# Editing a nanobody against a thioredoxin family protein

The target is a thioredoxin family protein from Actinomycetes.

Target sequence: MQQQTLRDLGVDPGSRVTLLQFSSAFCAPCRATRRVLAGVAAMVDGVEHLEVDAESHLDAVRALDVTGTPTTLIVAGGEVVQRAGGVPTRAQVLAAVAKTLESA

Starting nanobody, numbered sequentially along the chain: QVQLQESGGGLVQPGGSLRLSCAASGDISSIKIVGWYRQAPGHQRELVAVKFDDGYAIYTESVKGRFTISRDNARKMVYLQMNSLKPEDTAVYYCNAHSVPDSWGSDDEDEYWGQGTQVTVSS

Computed backbone of the complex, before any changes:
């Protein structure tokens, strides 16, 4: 169920790590989150950033139990391995990515 | 609480090597991530390398295979060995250190920067 939802959202099964961000319109914290996640994805091989509008993907929001925006799901191997709400720092994202890559 | 001071920059020919040093003072026991960033004129500061306290390291693609980050906790030093230097590596290099907060979205993290050391790669 969740694996199909992730594929339907466009998560690339070839990526080592996907930073899957749920956002809403008129959301300054979502823009801040986008900036941090995109920056880390650009600097680390095998990491992608995918941003999804929560308001136009309500089925996915329910299926993945997303309860607010911004929310970031860390996806590896077709599974959500970590999730967090709020705006991350670069260090928090790098630590989460490193942990995920180490376990792979 | 933590103060960082870089050294080892200078002028070097293309293909040459430099070793940057970063001396830390203060209590480094909570530092989980150390790193090197660089900033060229007209560009934003970019990540070069980071190293985690378990030894895992991440490098930006343009320096992989050429640069090595290392850490000597006993001497409170962070190093960047830079080999096969290219003109595009010309920048001010900054040492960086972080504690990582307990949870994502927390404001409770300490971040420290050095003042920078210039590296110029020119023929």
């Amino acid at each position: 169920m969740q694996q199909q939802t992730l594929r339907d959202l466009g998560v690339d099964p070839g990526s080592r790590v996907t930073l899957l961000q749920f956002s809403s319109a008129f959301c300054a914290p979502c823009r801040a989150t986008r900036r941090v996640l995109a920056g880390v994805a650009a600097m680390v091989d095998g990491v992608e950033h995918l941003e999804v509008d929560a308001e136009s993907h309500l089925d996915a929001v329910r299926a993945l139990d997303v309860t607010g925006t911004p929310t970031t799901l860390i996806v590896a191997g077709g599974e959500v391995v970590q999730r967090a709400g709020g705006v991350p720092t670069r260090a928090q994202v790098l630590a989460a990515v490193a942990k995920t890559l180490e376990s792979a | 609480q933590v103060q960082l001071q870089e050294s080892g920059g200078g002028l070097v020919q293309p293909g040459g090597s430099l070793r940057l040093s970063c001396a830390a003072s203060g209590d480094i026991s909570s530092i989980k991530i150390v790193g090197w960033y660089r900033q060229a004129p007209g560009h934003q500061r970019e990540l070069v390398a980071v190293k985690f306290d378990d030894g895992y390291a991440i490098y930006t693609e343009s320096v992989k295979g050429r640069f090595t980050i290392s850490r000597d906790n006993a001497r409170k030093m962070v190093y960047l060995q830079m080999n096969s230097l290219k003109p595009e590596d010309t920048a001010v290099y900054y040492c960086n250190a972080h504690s990582v907060p307990d949870s994502w979205g927390s404001d409770d993290e300490d971040e420290y920067w050095g003042q920078g050391t210039q590296v110029t790669v020119s023929s």

All structures and binding outcomes described here were computed, and none was measured.

## CDR3 near the target's T89 to A91

The first step, H98N in CDR3, came out far ahead of the starting design in the prediction. Like the histidine, the asparagine rested against the target's A91. Nearby, binder N96 gained a hydrogen bond to target R90, and binder I33 shifted from A91 to L94. The smaller side chain may have let its neighbours settle against this helix. H98N was kept.

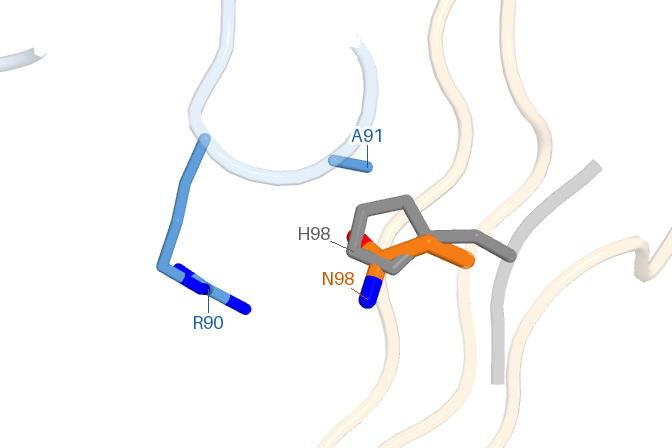
H98N beside target R90 and A91, with the old side chain gray, the new one orange and target residues blue. The close-ups each come from a single predicted structure, whose polar contacts are dashed; the text goes by what most predictions agree on, which may be fewer bonds.

S99T+D102P+E109G, all in CDR3, also came out ahead, and this became the best design so far. Binder residue 99 still only grazed target A91, residue 102 still had no lasting contact, and E109G gave up packing and a hydrogen bond with target T89. These contacts did not explain the gain. Proline may have steadied the loop, but no edit was tested alone.

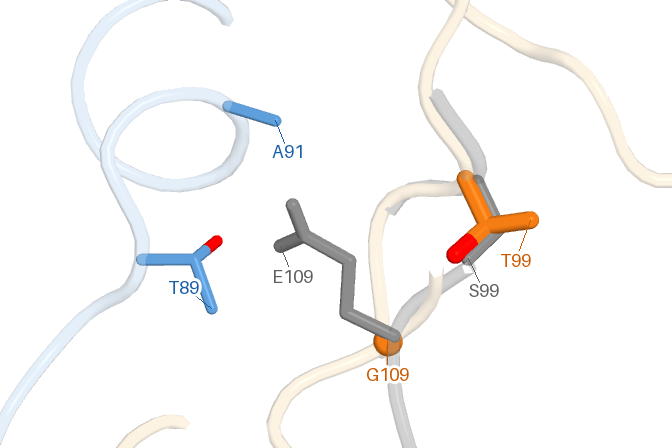
E109G and S99T with target T89 and A91.

## CDR2 and the target's C-terminal helix

D54R fell behind the best design so far in the prediction. The binder's aspartate had sat near the like charge of target E102, but the arginine formed no salt bridge or other steady contact. Reversing the charge was evidently not enough.

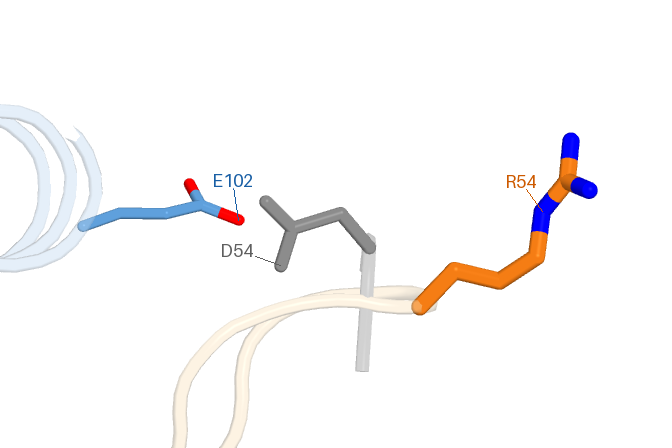
D54R and target E102.

The prediction put Y56G+I58H far behind. Glycine lost the tyrosine's packing against target A98 and E102. Histidine kept the isoleucine's contact with A98, reached L101 and hydrogen-bonded to E102. New salt bridges appeared elsewhere, while binder F52 lost target L94. The added polar contacts apparently could not replace the original nonpolar packing.

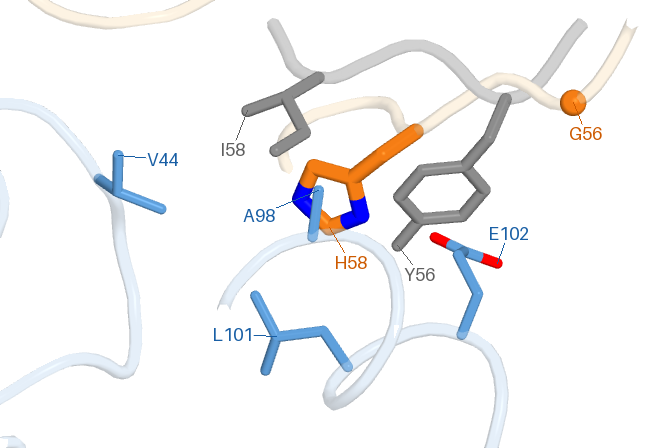
I58H and Y56G with target V44, A98, L101 and E102.

## Around the target's R90 to A98

N96Q+E111W, in CDR3, came out far behind, with no reliable binding pose predicted. Binder N96 had only brushed target R90, whereas E111 had formed a salt bridge with it. Replacing that acid with a bulky, neutral ring was a plausible cause, although the longer glutamine may have contributed.

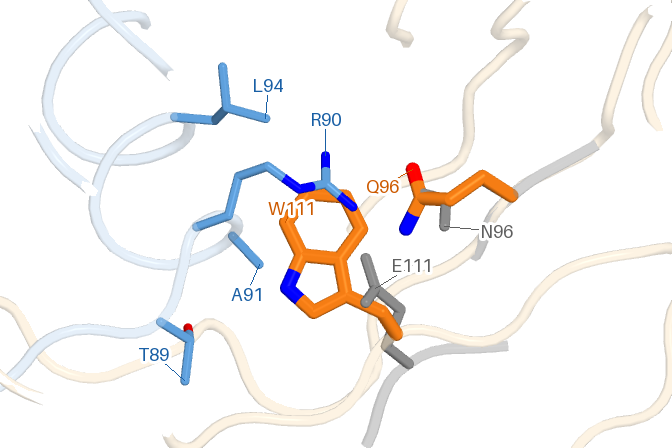
E111W and N96Q, laid onto the earlier design's pose, with target T89, R90, A91 and L94.

F52L+N98D ended up behind in the prediction. In CDR2, the phenylalanine had covered target L94, A95 and A98, while the leucine touched A98 and K99. The aspartate stayed against A91 and added a salt bridge to R90. That ion pair did not rescue the variant, perhaps because packing along the helix had shifted.

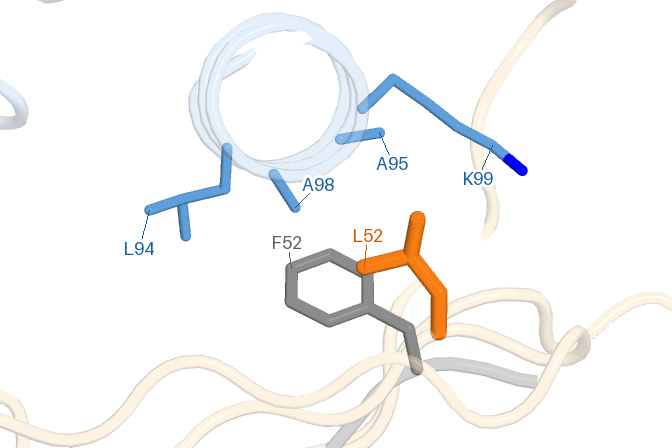
F52L with target L94, A95, A98 and K99.

With I33F+F52W, the design dropped far behind and the prediction found no dependable pose. Binder I33, in CDR1, had lain against target A91, and F52 against L94, A95 and A98. Alanines let a partner come close to a helix, so two enlarged side chains may have held the surfaces apart.

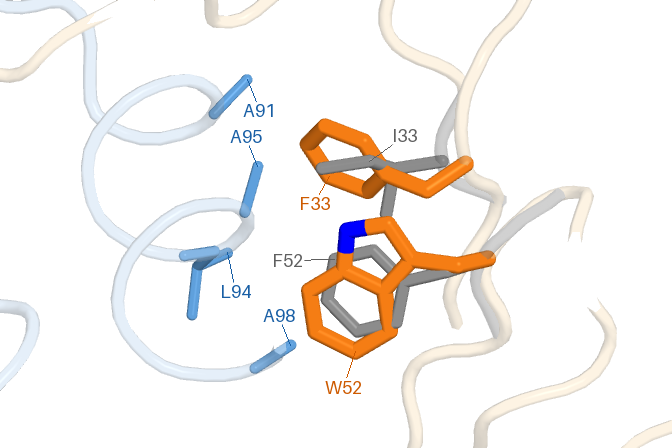
F52W and I33F, laid onto the earlier design's pose, with target A91, L94, A95 and A98.

## Contacts from both CDR2 and CDR3

Y56W+V100L+W104N likewise came out far behind, without a trustworthy predicted pose. Binder Y56 had contacted target A98 and E102, and V100 had contacted A91 and Q92. W104 had nestled among T72, A84, P88, Q92 and V93, a largely nonpolar patch that asparagine could hardly fill. That loss seemed the likeliest cause, though it was not isolated.

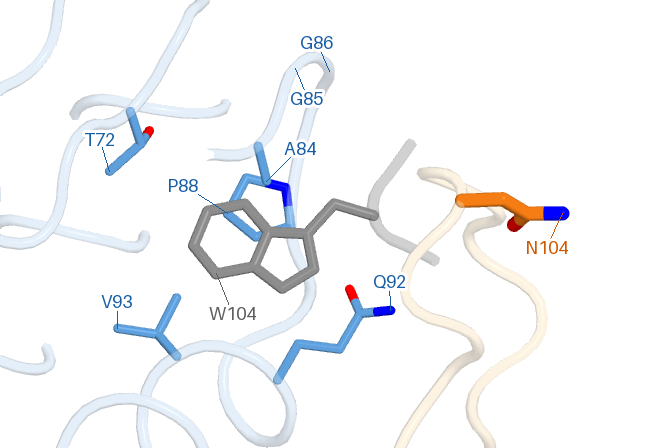
W104N, laid onto the earlier design's pose, with target T72, A84, G85, G86, P88, Q92 and V93.

The prediction placed D54E+N98F far behind. The glutamate no longer sat near target E102 and found no steady partner. The phenylalanine still touched A91, but binder V100 lost that contact and P101 lost its backbone hydrogen bond to target Q92. A ring at position 98 may have displaced the loop, consistent with the earlier gain from removing histidine.

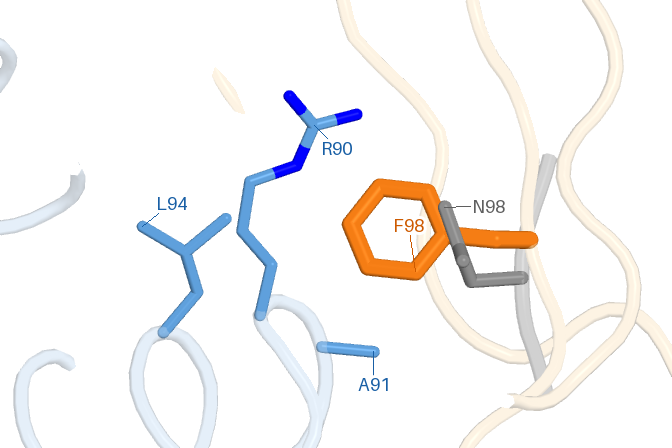
N98F with target R90, A91 and L94.

I58Y+G105L+D107S landed far behind, its predicted pose uncertain. Binder I58 had leaned on target A98, and D107 had only skimmed T89 and Q92. G105 had made a backbone-to-backbone hydrogen bond with V87 in a target loop. Such a close approach may require glycine, although the tyrosine could also have crowded the helix.

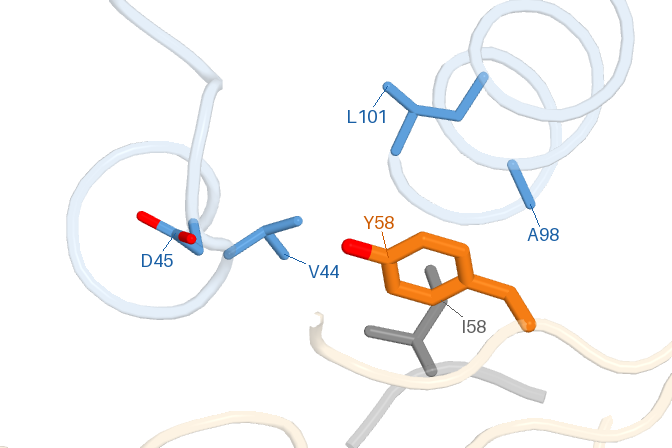
I58Y with target V44, D45, A98 and L101.

## The target's loop and the start of its helix

Far behind in the prediction, too, was I33F+N98V+G105L, which had no convincing pose. Binder I33 and N98 had both met target A91, and G105 had bonded to V87. Both I33F and G105L had appeared in other variants with uncertain poses, so the effect of valine could not be separated.

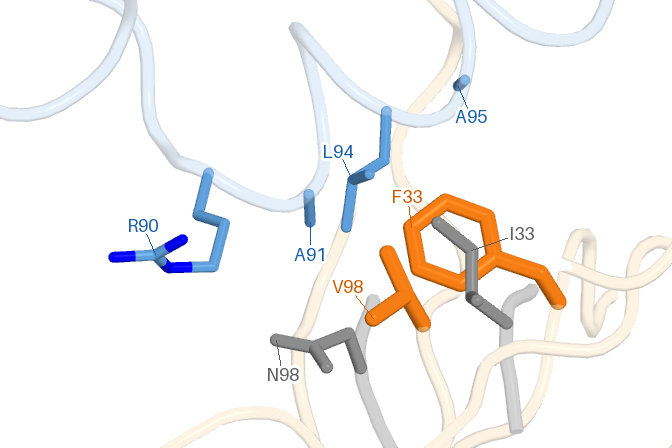
I33F and N98V with target R90, A91, L94 and A95.

Y56L+P101N came out far behind in the prediction. Leucine kept the tyrosine's contact with target A98 but lost E102. Asparagine preserved the proline's backbone hydrogen bond to target Q92 but not its packing there. Both edits reduced surface contact, and losing proline may also have loosened CDR3.

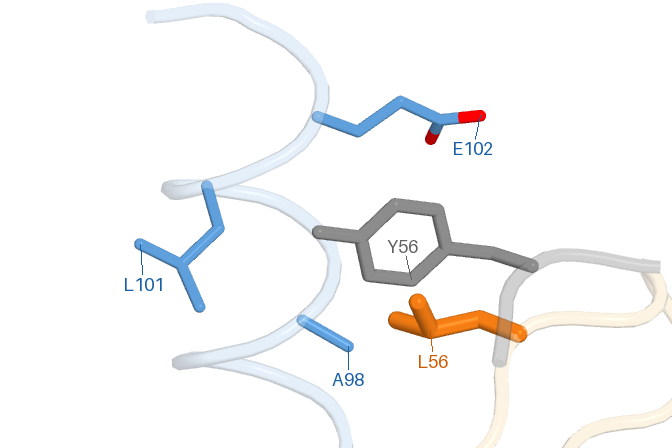
Y56L with target A98, L101 and E102.

For G105I+E111T, the prediction was far behind and offered no credible pose. The edits replaced the glycine bonded to target V87 and the glutamate paired with R90. Threonine cannot form that salt bridge, and branched isoleucine restricts the backbone, so either could have been responsible.

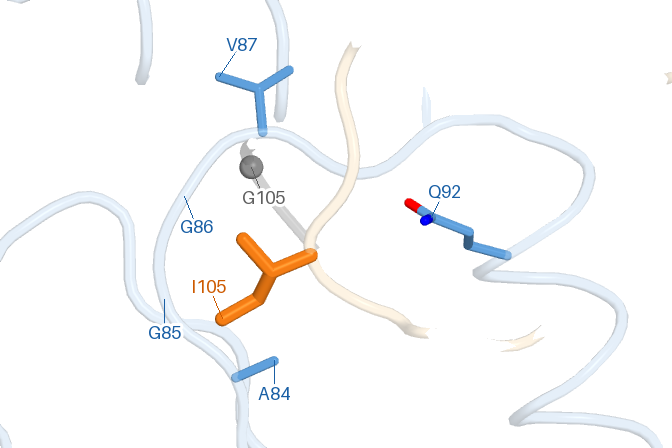
G105I with target A84, G85, G86, V87 and Q92.

## The target's E102 and its surroundings

D54E+Y56G trailed the best design so far in the prediction. The glutamate left the vicinity of target E102 without gaining a contact. Glycine only grazed E102, where tyrosine had covered both it and A98. The missing ring probably cost more than any relief from charge repulsion.

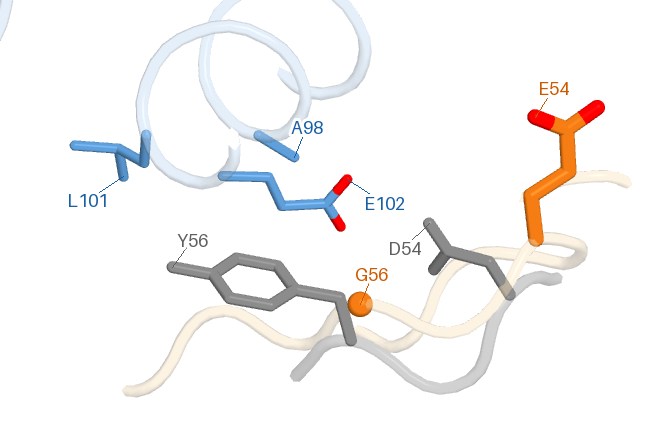
Y56G and D54E with target A98, L101 and E102.

D54E+D107M+D108N came out far behind in the prediction. Binder E54 again had no steady partner. In CDR3, methionine lost the aspartate's faint contacts with target T89 and Q92, while residue 108 still brushed T89. These small changes did not account for so large a drop. The two aspartates may have helped shape the loop.

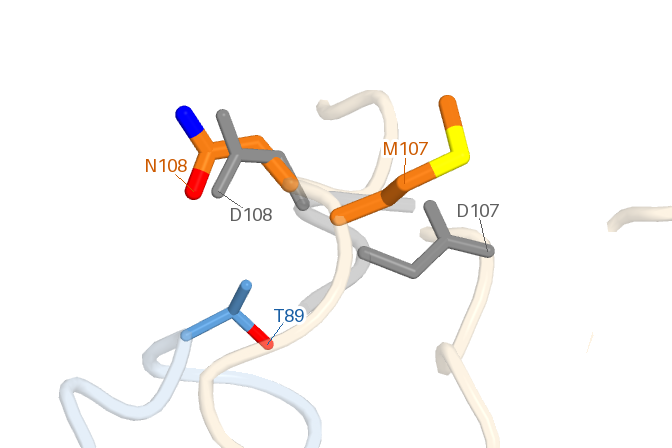
D107M and D108N with target T89.

F52I+D54S came out ahead in the prediction and was kept. Isoleucine retained the phenylalanine's contacts with target A95 and A98 but gave up L94, which binder I33 and L47 picked up. Binder I58 also reached L101. Serine replaced the like-charge pairing with a hydrogen bond to E102. Short and neutral, it could plausibly engage that acid where arginine and glutamate had not, though neither edit was tested alone.

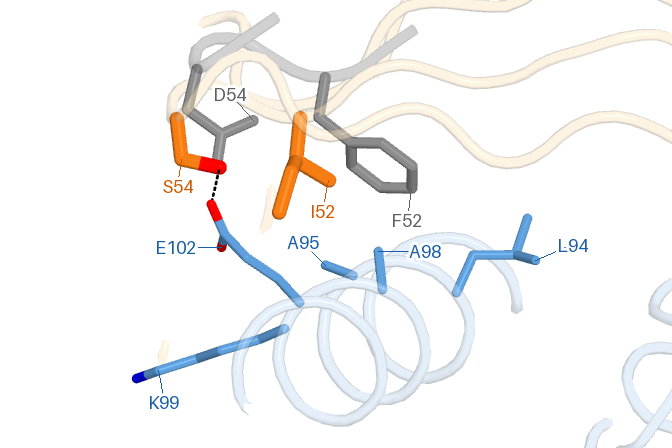
F52I and D54S with target L94, A95, A98, K99 and E102.

## What the target wants from a binder

The best design overall carried H98N+S99T+D102P+E109G+F52I+D54S. It came out far ahead of the start in the prediction, with a confidently modelled interface.

Its sequence: QVQLQESGGGLVQPGGSLRLSCAASGDISSIKIVGWYRQAPGHQRELVAVKIDSGYAIYTESVKGRFTISRDNARKMVYLQMNSLKPEDTAVYYCNANTVPPSWGSDDGDEYWGQGTQVTVSS

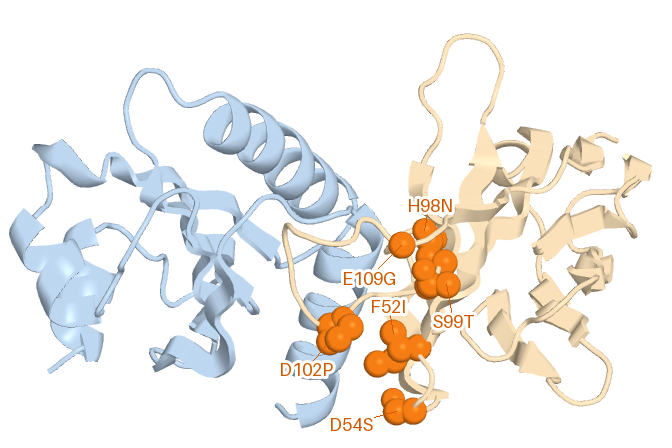
The whole final complex, with the target pale blue, the binder pale orange and side chains that differ from the start as orange spheres.

The predictions favored a close fit along the target's helix from R90 to E102. Moderately sized nonpolar side chains at binder positions 33, 47, 52 and 58 covered L94, A95, A98 and L101, with Y56 extending the packing to E102. A small, neutral, polar residue suited position 98, beside target A91, the only position where a gain came from a single edit. Serine at 54 supplied a partner for target E102, and binder E111 and Y37 held target R90.

In CDR3, the favored designs kept V100 and P101 against target Q92, the large ring of W104 in the patch around P88 and V93, and G105 against the backbone of V87. The evidence for these came from contacts and combined edits.

The predictions argued against larger rings at binder positions 33, 52, 58 and 98, long charged side chains at 54, and replacing Y56, P101, W104, G105 or E111. They also gave no support to adding salt bridges at the expense of packing.